The target was a KTSC domain-containing protein from Flavobacteriales, possibly represented here by a single domain.

Target sequence: MEYKQEKLILNGRIKLITELTEFRMGLWIYGFGLSDAVTNEEIIPLISFFNLDKLEEVNDALKIRFRIYPDGSTYYDVVVNPFLRNFVHRYKQYHTNDFYKIFTGKEYQ

Starting minibinder sequence: QRFVVTRDPEGRERVYFSYRFLERLLGPERAYLLWYYAPPAPPGSSPREALLFFLRRVFPEVPDAELREIVRRAF

Predicted complex (target, then binder):
Amino acid sequence: MEYKQEKLILNGRIKLITELTEFRMGLWIYGFGLSDAVTNEEIIPLISFFNLDKLEEVNDALKIRFRIYPDGSTYYDVVVNPFLRNFVHRYKQYHTNDFYKIFTGKEYQ
Amino acid sequence: QRFVVTRDPEGRERVYFSYRFLERLLGPERAYLLWYYAPPAPPGSSPREALLFFLRRVFPEVPDAELREIVRRAF
Repeated sequence: MEYKQEKLILNGRIKLITELTEFRMGLWIYGFGLSDAVTNEEIIPLISFFNLDKLEEVNDALKIRFRIYPDGSTYYDVVVNPFLRNFVHRYKQYHTNDFYKIFTGKEYQ
Repeated sequence: QRFVVTRDPEGRERVYFSYRFLERLLGPERAYLLWYYAPPAPPGSSPREALLFFLRRVFPEVPDAELREIVRRAF
């Protein structure tokens, strides 16, 4: 298994970036991020303590299930539209620029 | 969920305990120390074996009988 990979999704228009990294106590986290496949513009940053559990393509959207460490006990589910740059979590819509902040309470960077 | 069994890049199984579970089991101070300082358990360790391994490595000053009781409470 390669540690960092890129995969084209949504008919080759979006790049899924994944990275397998070692975390505490021997945990390996399958990090994920999304970018525009042509421009390489970042849509969702690769976050080293978010673990991708499931990704499903549905029309122009991505249904994503992930966990957040160091807790790892809660599954989070979002529906991301990378073309409109939004995601839905718990029936509320947010801009993808807010993804990190919504789930961590902190600004990305 | 108290723990997960994950695979490293060589396919070997490793055990990780949820930080929130560790907080409930040990209290916030010991949970942080365990999470921060524990090395990986030997591959293929059961969850019980892994937890005892972590406790022994991070709290060597704690009597082994006490560590085993903590493990018993966890499962």

All structures and binding outcomes described here were computed, and none was measured.

Under the S18N variant, interaction with the target was predicted to be disfavoured relative to the starting design, which served as the initial reference. Ser18, in a binder loop, had formed hydrogen bonds with both the backbone and the side chain of target Asp71. With asparagine in its place, the binder could not be positioned reliably. The longer amide may have fitted those bonds poorly in this sequence context, and the reference was kept.

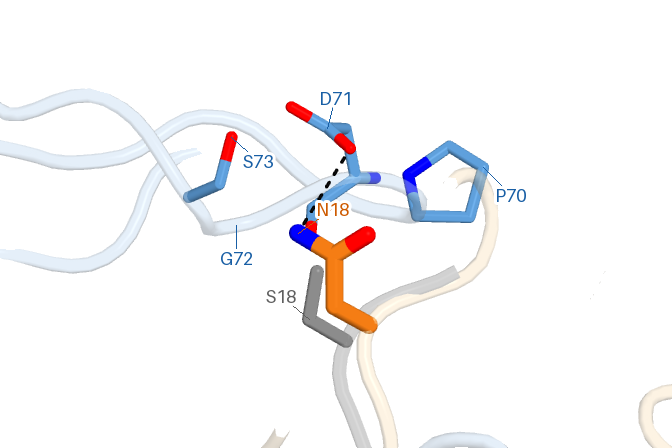
S18N near target Pro70, Asp71, Gly72 and Ser73, with the old side chain in gray, the new one in orange and target residues in blue. In every panel, a dashed line is a polar contact in that particular model; the text goes by what most predictions agree on, which may be fewer bonds.

The sequence containing L34S and A38M was modelled as binding the target far more loosely. Binder Leu34, in the second helix, had only grazed target Met25, whereas the loop residue Ala38 had rested against it. No dependable complex emerged for the variant. Serine may have weakened the packing of the helix, or methionine may have crowded the space around target Met25, but the two effects could not be separated. Neither substitution was retained.

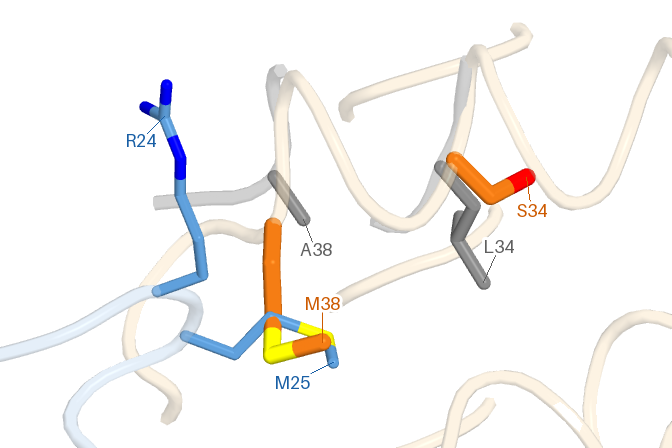
L34S and A38M superimposed on the reference pose, beside target Arg24 and Met25.

With S18N and P40V together, predicted affinity improved over the reference. Binder Asn18 lay against target Asp71 and Ser73 in place of the serine's hydrogen bonds, and Val40 kept the loop contact that proline had made with target Gly26. Elsewhere, binder Tyr16 reached target Phe23, and binder Phe17 and Trp35 gained contact with target Met25 as Ala38 lost it. Since S18N alone had been unfavourable, P40V made the difference in this background, perhaps by freeing the loop so that nearby aromatic residues could settle. The double variant became the reference.

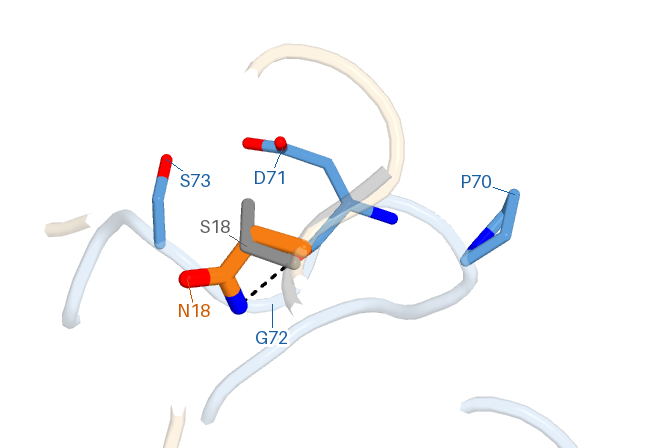
S18N beside target Pro70, Asp71, Gly72 and Ser73.

R14E with R20H was predicted to render the binder much less potent at binding the target. Binder Arg14, on the second strand, had lain against target Gly26, and Arg20, in the first helix, had engaged target Asp71 through packing and a backbone hydrogen bond. The variant had no well-defined placement and was discarded. Exchanging two positive side chains for an acid and a largely neutral ring may have upset the electrostatics, although neither substitution could be singled out.

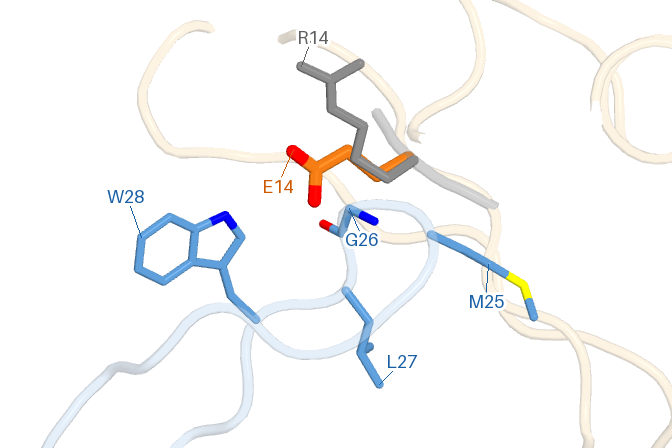
R14E overlaid on the reference pose, with target Met25, Gly26, Leu27 and Trp28.

Predicted affinity for the variant carrying P9Q and A38E went down sharply. The binder's Pro9 had nestled against target Met1, Tyr3 and Trp28, a largely nonpolar group suited to its compact ring, while Ala38 now only brushed target Met25. Both loop substitutions brought longer, polar side chains towards hydrophobic surface. Either could have caused the loss, but no trustworthy complex was available to show which, and both were dropped.

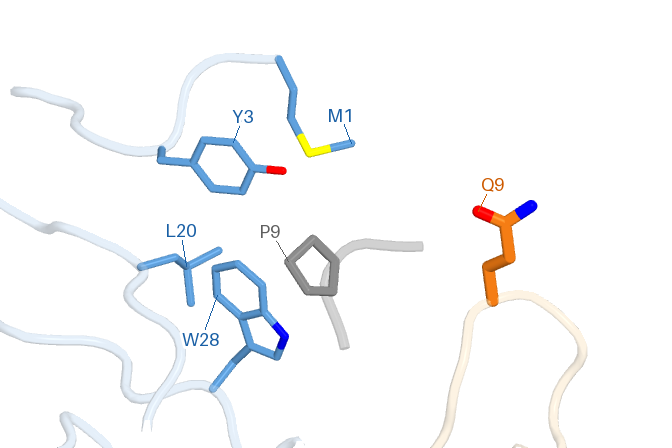
P9Q superimposed on the reference pose, near target Met1, Tyr3, Leu20 and Trp28.

Under the W35Y variant, interaction with the target was predicted to be strongly disfavoured. Trp35, on the binder's second helix, had spanned target Phe23, Arg24, Met25 and Pro70, bridging two separate stretches of the target chain. The tyrosine variant could not be placed with confidence. Aromatic character alone therefore seemed insufficient, probably because the smaller phenol could not cover the same surface as the indole. Tryptophan was kept.

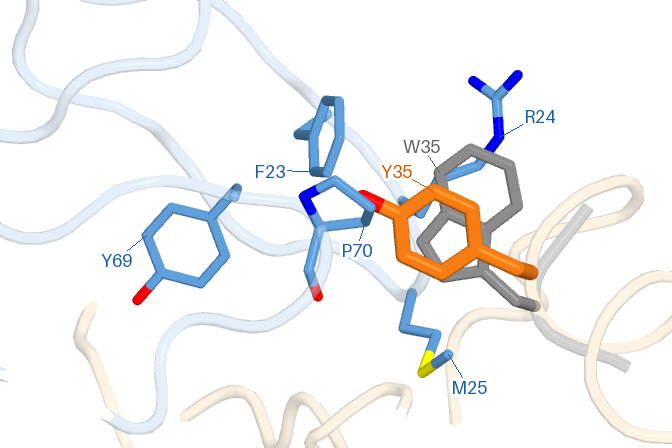
W35Y overlaid on the reference pose, among target Phe23, Arg24, Met25, Tyr69 and Pro70.

The sequence containing V15I was computed to bind far more loosely. Val15, on the binder's second strand, had made only marginal contact with target Met25, yet one added methylene group left the binding mode unresolved. The contacts did not explain so large an effect, and the substitution was set aside.

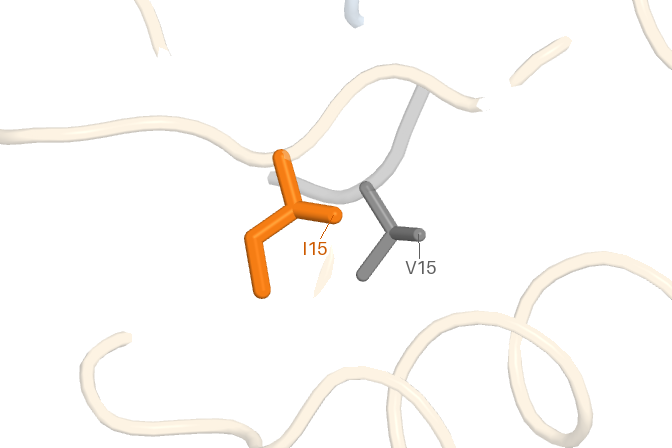
V15I on the binder, with no target residue near enough to be drawn.

With P9W, predicted affinity was greatly diminished relative to the reference. Tryptophan offered more nonpolar surface to target Met1, Tyr3 and Trp28 than binder Pro9 had, but no credible complex resulted, and proline stayed. Taken with the earlier glutamine-containing variant, this suggested that the loop depended on proline's small size or backbone constraint more than on hydrophobicity as such.

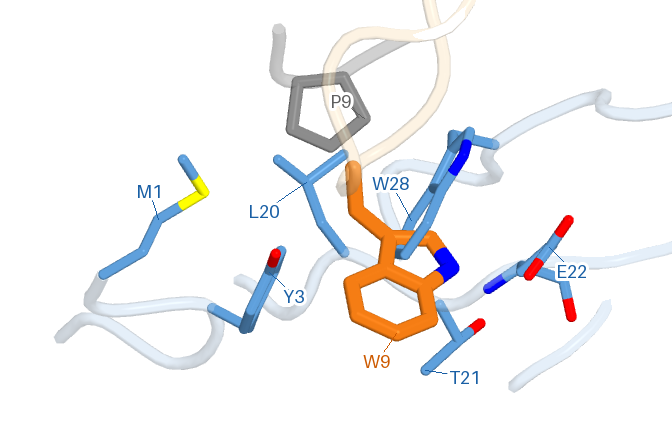
P9W superimposed on the reference pose, with target residues including Met1, Tyr3, Leu20 and Trp28.

Q1F with P39I was expected to render the binder far less potent. The binder's N-terminal Gln1 had touched target Ser73, and its loop residue Pro39 had scarcely reached target Met25. The variant gave no settled arrangement on the target and was rejected. These peripheral contacts accounted poorly for the loss; a bulky ring beside a polar residue and an altered loop shape both remained possible causes.

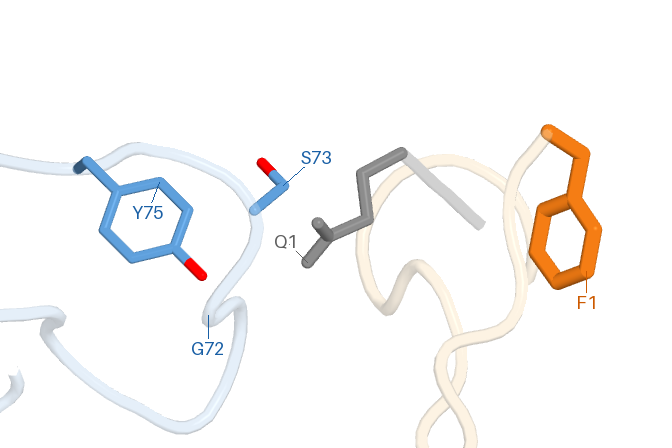
Q1F overlaid on the reference pose, near target Gly72, Ser73 and Tyr75.

Predicted affinity for the R20S variant went up markedly. Binder Ser20 preserved the backbone hydrogen bond to target Asp71 and replaced arginine's packing with a side-chain hydrogen bond to the same residue. Its neighbour Tyr19 also gained packing and a backbone hydrogen bond with that aspartate. A small hydroxyl side chain plausibly let the carboxylate draw close to the start of the binder's first helix, where backbone amides are free to donate hydrogen bonds. This variant became the reference.

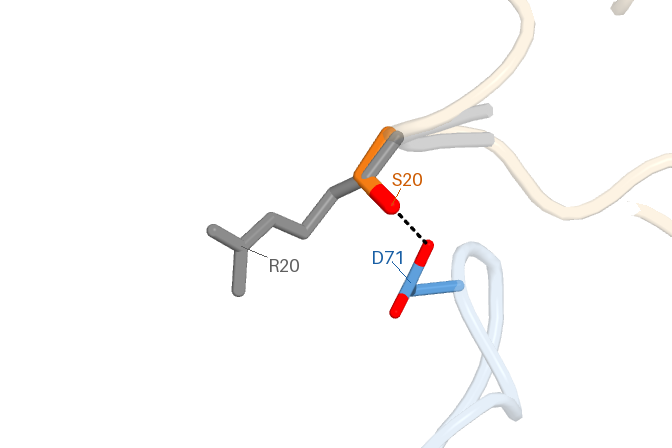
R20S beside target Asp71.

When W35Y was applied to this new reference, interaction with the target was again predicted to be strongly disfavoured. The binder was modelled in a different pose, without the contacts its Trp35 had made with target Phe23, Arg24, Met25 and Pro70. Tyr35 instead lay against target Val79, Asn81 and Val88, forming hydrogen bonds with the backbones of target Asn81 and Asn86 and with the latter's side chain. These contacts more likely reflected the loss of an anchor than a useful second site, and the reference stood.

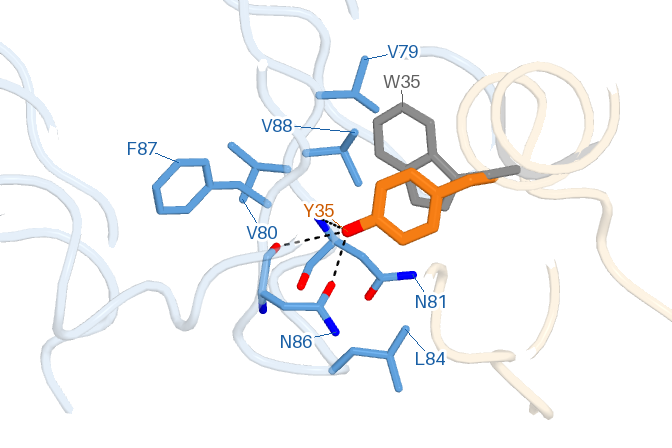
W35Y with the earlier binder superimposed on the new pose, near target residues including Val79, Asn81, Asn86 and Val88.

The sequence containing R14L and F21K was predicted to bind much more loosely. Binder Arg14 had contacted target Gly26, while Phe21, in the first helix, had only skimmed target Asp71. The variant's position on the target was indeterminate, and it was not carried forward. Both replacements of Arg14 had now accompanied large losses, but neither had been made alone, and here lysine might equally have disturbed packing within the binder.

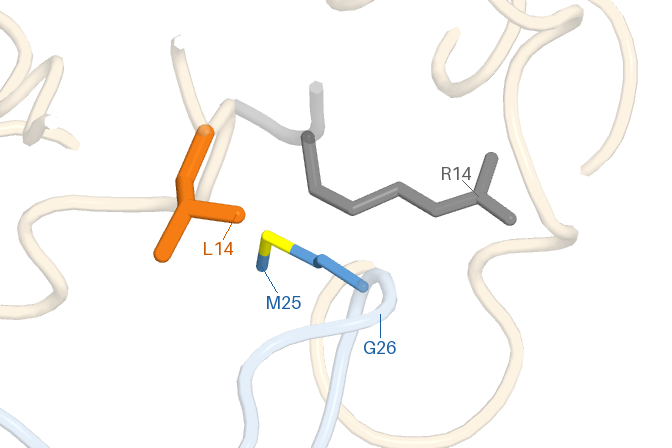
R14L overlaid on the reference pose, beside target Met25 and Gly26.

With Y19H, computed affinity was much diminished against the reference. Tyr19, at the start of the binder's first helix, had packed against target Pro70 and Asp71 and used its backbone to hydrogen-bond with both. Histidine retained the Pro70 packing and the bond to Asp71, but lost the Asp71 packing and the backbone-to-backbone bond with Pro70. The larger ring thus appeared to help hold the two main chains in register, and tyrosine was kept.

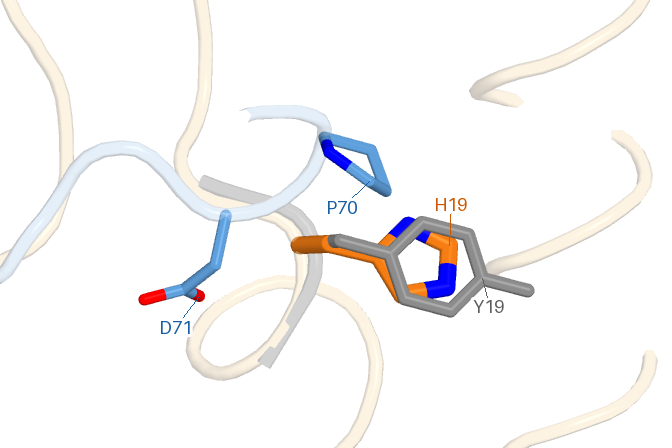
Y19H beside target Pro70 and Asp71.

V4E was predicted to render the binder more potent at binding the target. Val4, on the binder's first strand, had barely reached target Arg67. Glutamate formed a salt bridge with that arginine, and both hydrogen-bonded to and packed against target Tyr69. Its length and negative charge apparently engaged polar groups to which valine had little to offer. The substitution was incorporated into the reference.

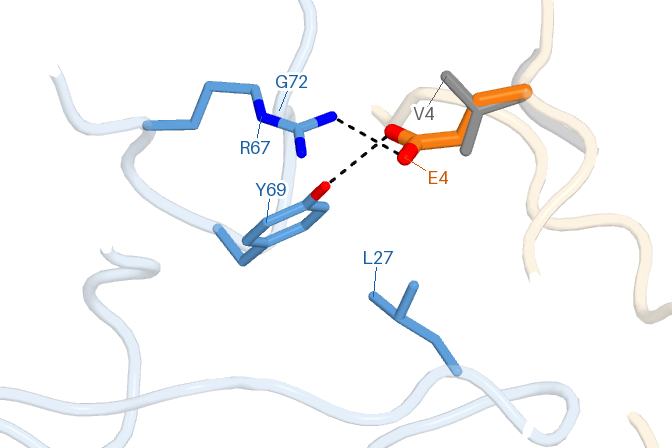
V4E with target Leu27, Arg67, Tyr69 and Gly72.

Predicted affinity for the variant combining Y16F and S20N went down steeply. Tyr16, on the binder's second strand, had contacted target Phe23, Arg24, Met25, Leu27, Tyr69 and Pro70, with a hydrogen bond to the Pro70 backbone. Phenylalanine lacked the tyrosine hydroxyl, while asparagine replaced the binder serine that had bonded to target Asp71. No reliable complex was obtained, the loss could not be apportioned between the two, and the reference was unchanged.

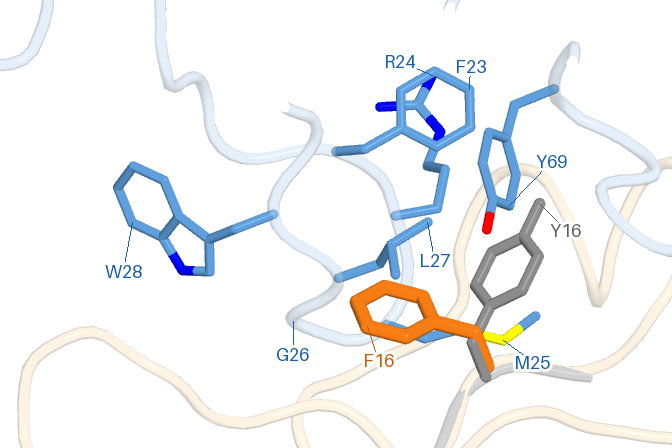
Y16F superimposed on the reference pose, with target Phe23 to Trp28 and Tyr69.

Under the variant pairing Y16W with W35Y, interaction was expected to be heavily disfavoured. Binder Tyr16 and Trp35 had shared the surface formed by target Phe23, Arg24, Met25 and Pro70, and exchanging their ring types left no convincing binding mode. Because W35Y had been damaging alone, the result showed only that a larger ring at position 16 did not compensate. Neither substitution was adopted.

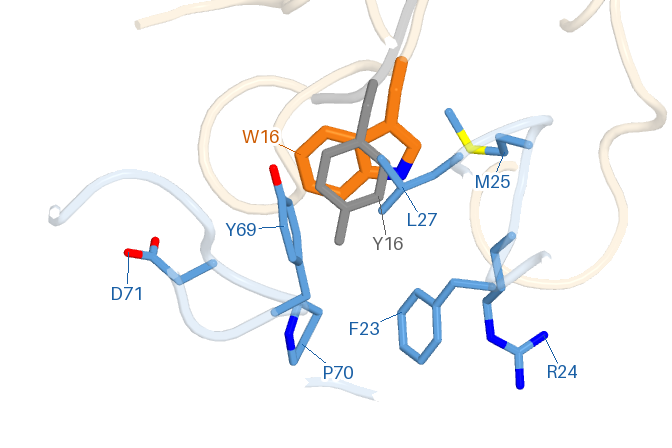
Y16W among target Phe23, Arg24, Met25, Leu27, Tyr69, Pro70 and Asp71.

The sequence containing S20N alone was modelled as binding far more loosely. Binder Asn20 still formed a side-chain hydrogen bond with target Asp71, but the backbone bond disappeared. Binder Tyr19 also lost its bond and packing with that aspartate, and Val40 parted from target Gly26. As with arginine, a side chain larger than serine seemed to prevent the closest fit of the helix. Serine was retained, and this loss meant that the earlier result with Y16F could not be attributed to the missing hydroxyl.

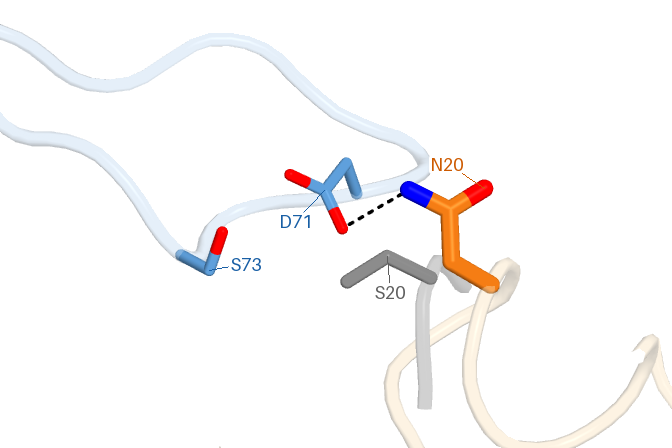
S20N beside target Asp71 and Ser73.

The best design overall carried V4E, S18N, R20S and P40V. It was predicted to bind far better than the starting sequence, and its interface was modelled with confidence.

Final sequence: QRFEVTRDPEGRERVYFNYSFLERLLGPERAYLLWYYAPVAPPGSSPREALLFFLRRVFPEVPDAELREIVRRAF

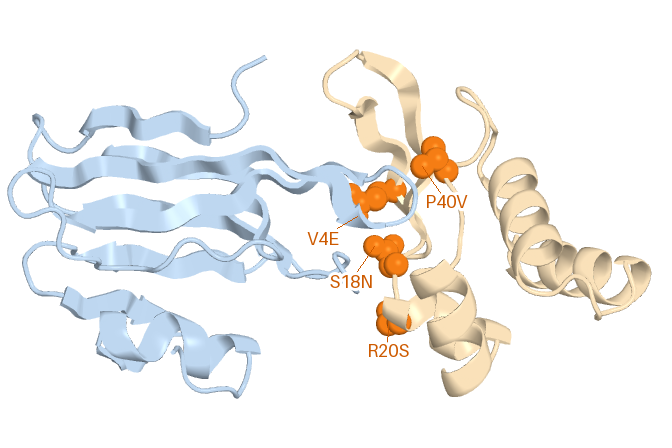
The final complex, with the target in pale blue, the binder in pale orange and the side chains that differed from the start as orange spheres.

Overall, the predictions favoured a binder that covered target Phe23, Arg24, Met25 and Pro70 with aromatic side chains and met the adjoining charged residues with closely fitted polar groups. Binder Tyr16 and Trp35 formed the aromatic centre, although only the preference for Trp35 was tested in isolation. Around target Pro70 and Asp71, the preferred arrangement placed tyrosine at binder position 19 and a small serine at position 20, with Asn18 bonding to the Asp71 backbone in the final model. Glutamate at binder position 4 complemented target Arg67 and Tyr69, a compact proline at position 9 suited the patch around target Tyr3 and Trp28, and Val40 was favoured alongside Asn18.

The predictions argued against smaller rings at binder positions 19 and 35, longer side chains at 20, a bulky residue at 9, Asn18 without Val40 and, for unclear reasons, isoleucine at 15. Replacing binder Arg14 or enlarging Ala38 also appeared risky, although that evidence came only from paired substitutions.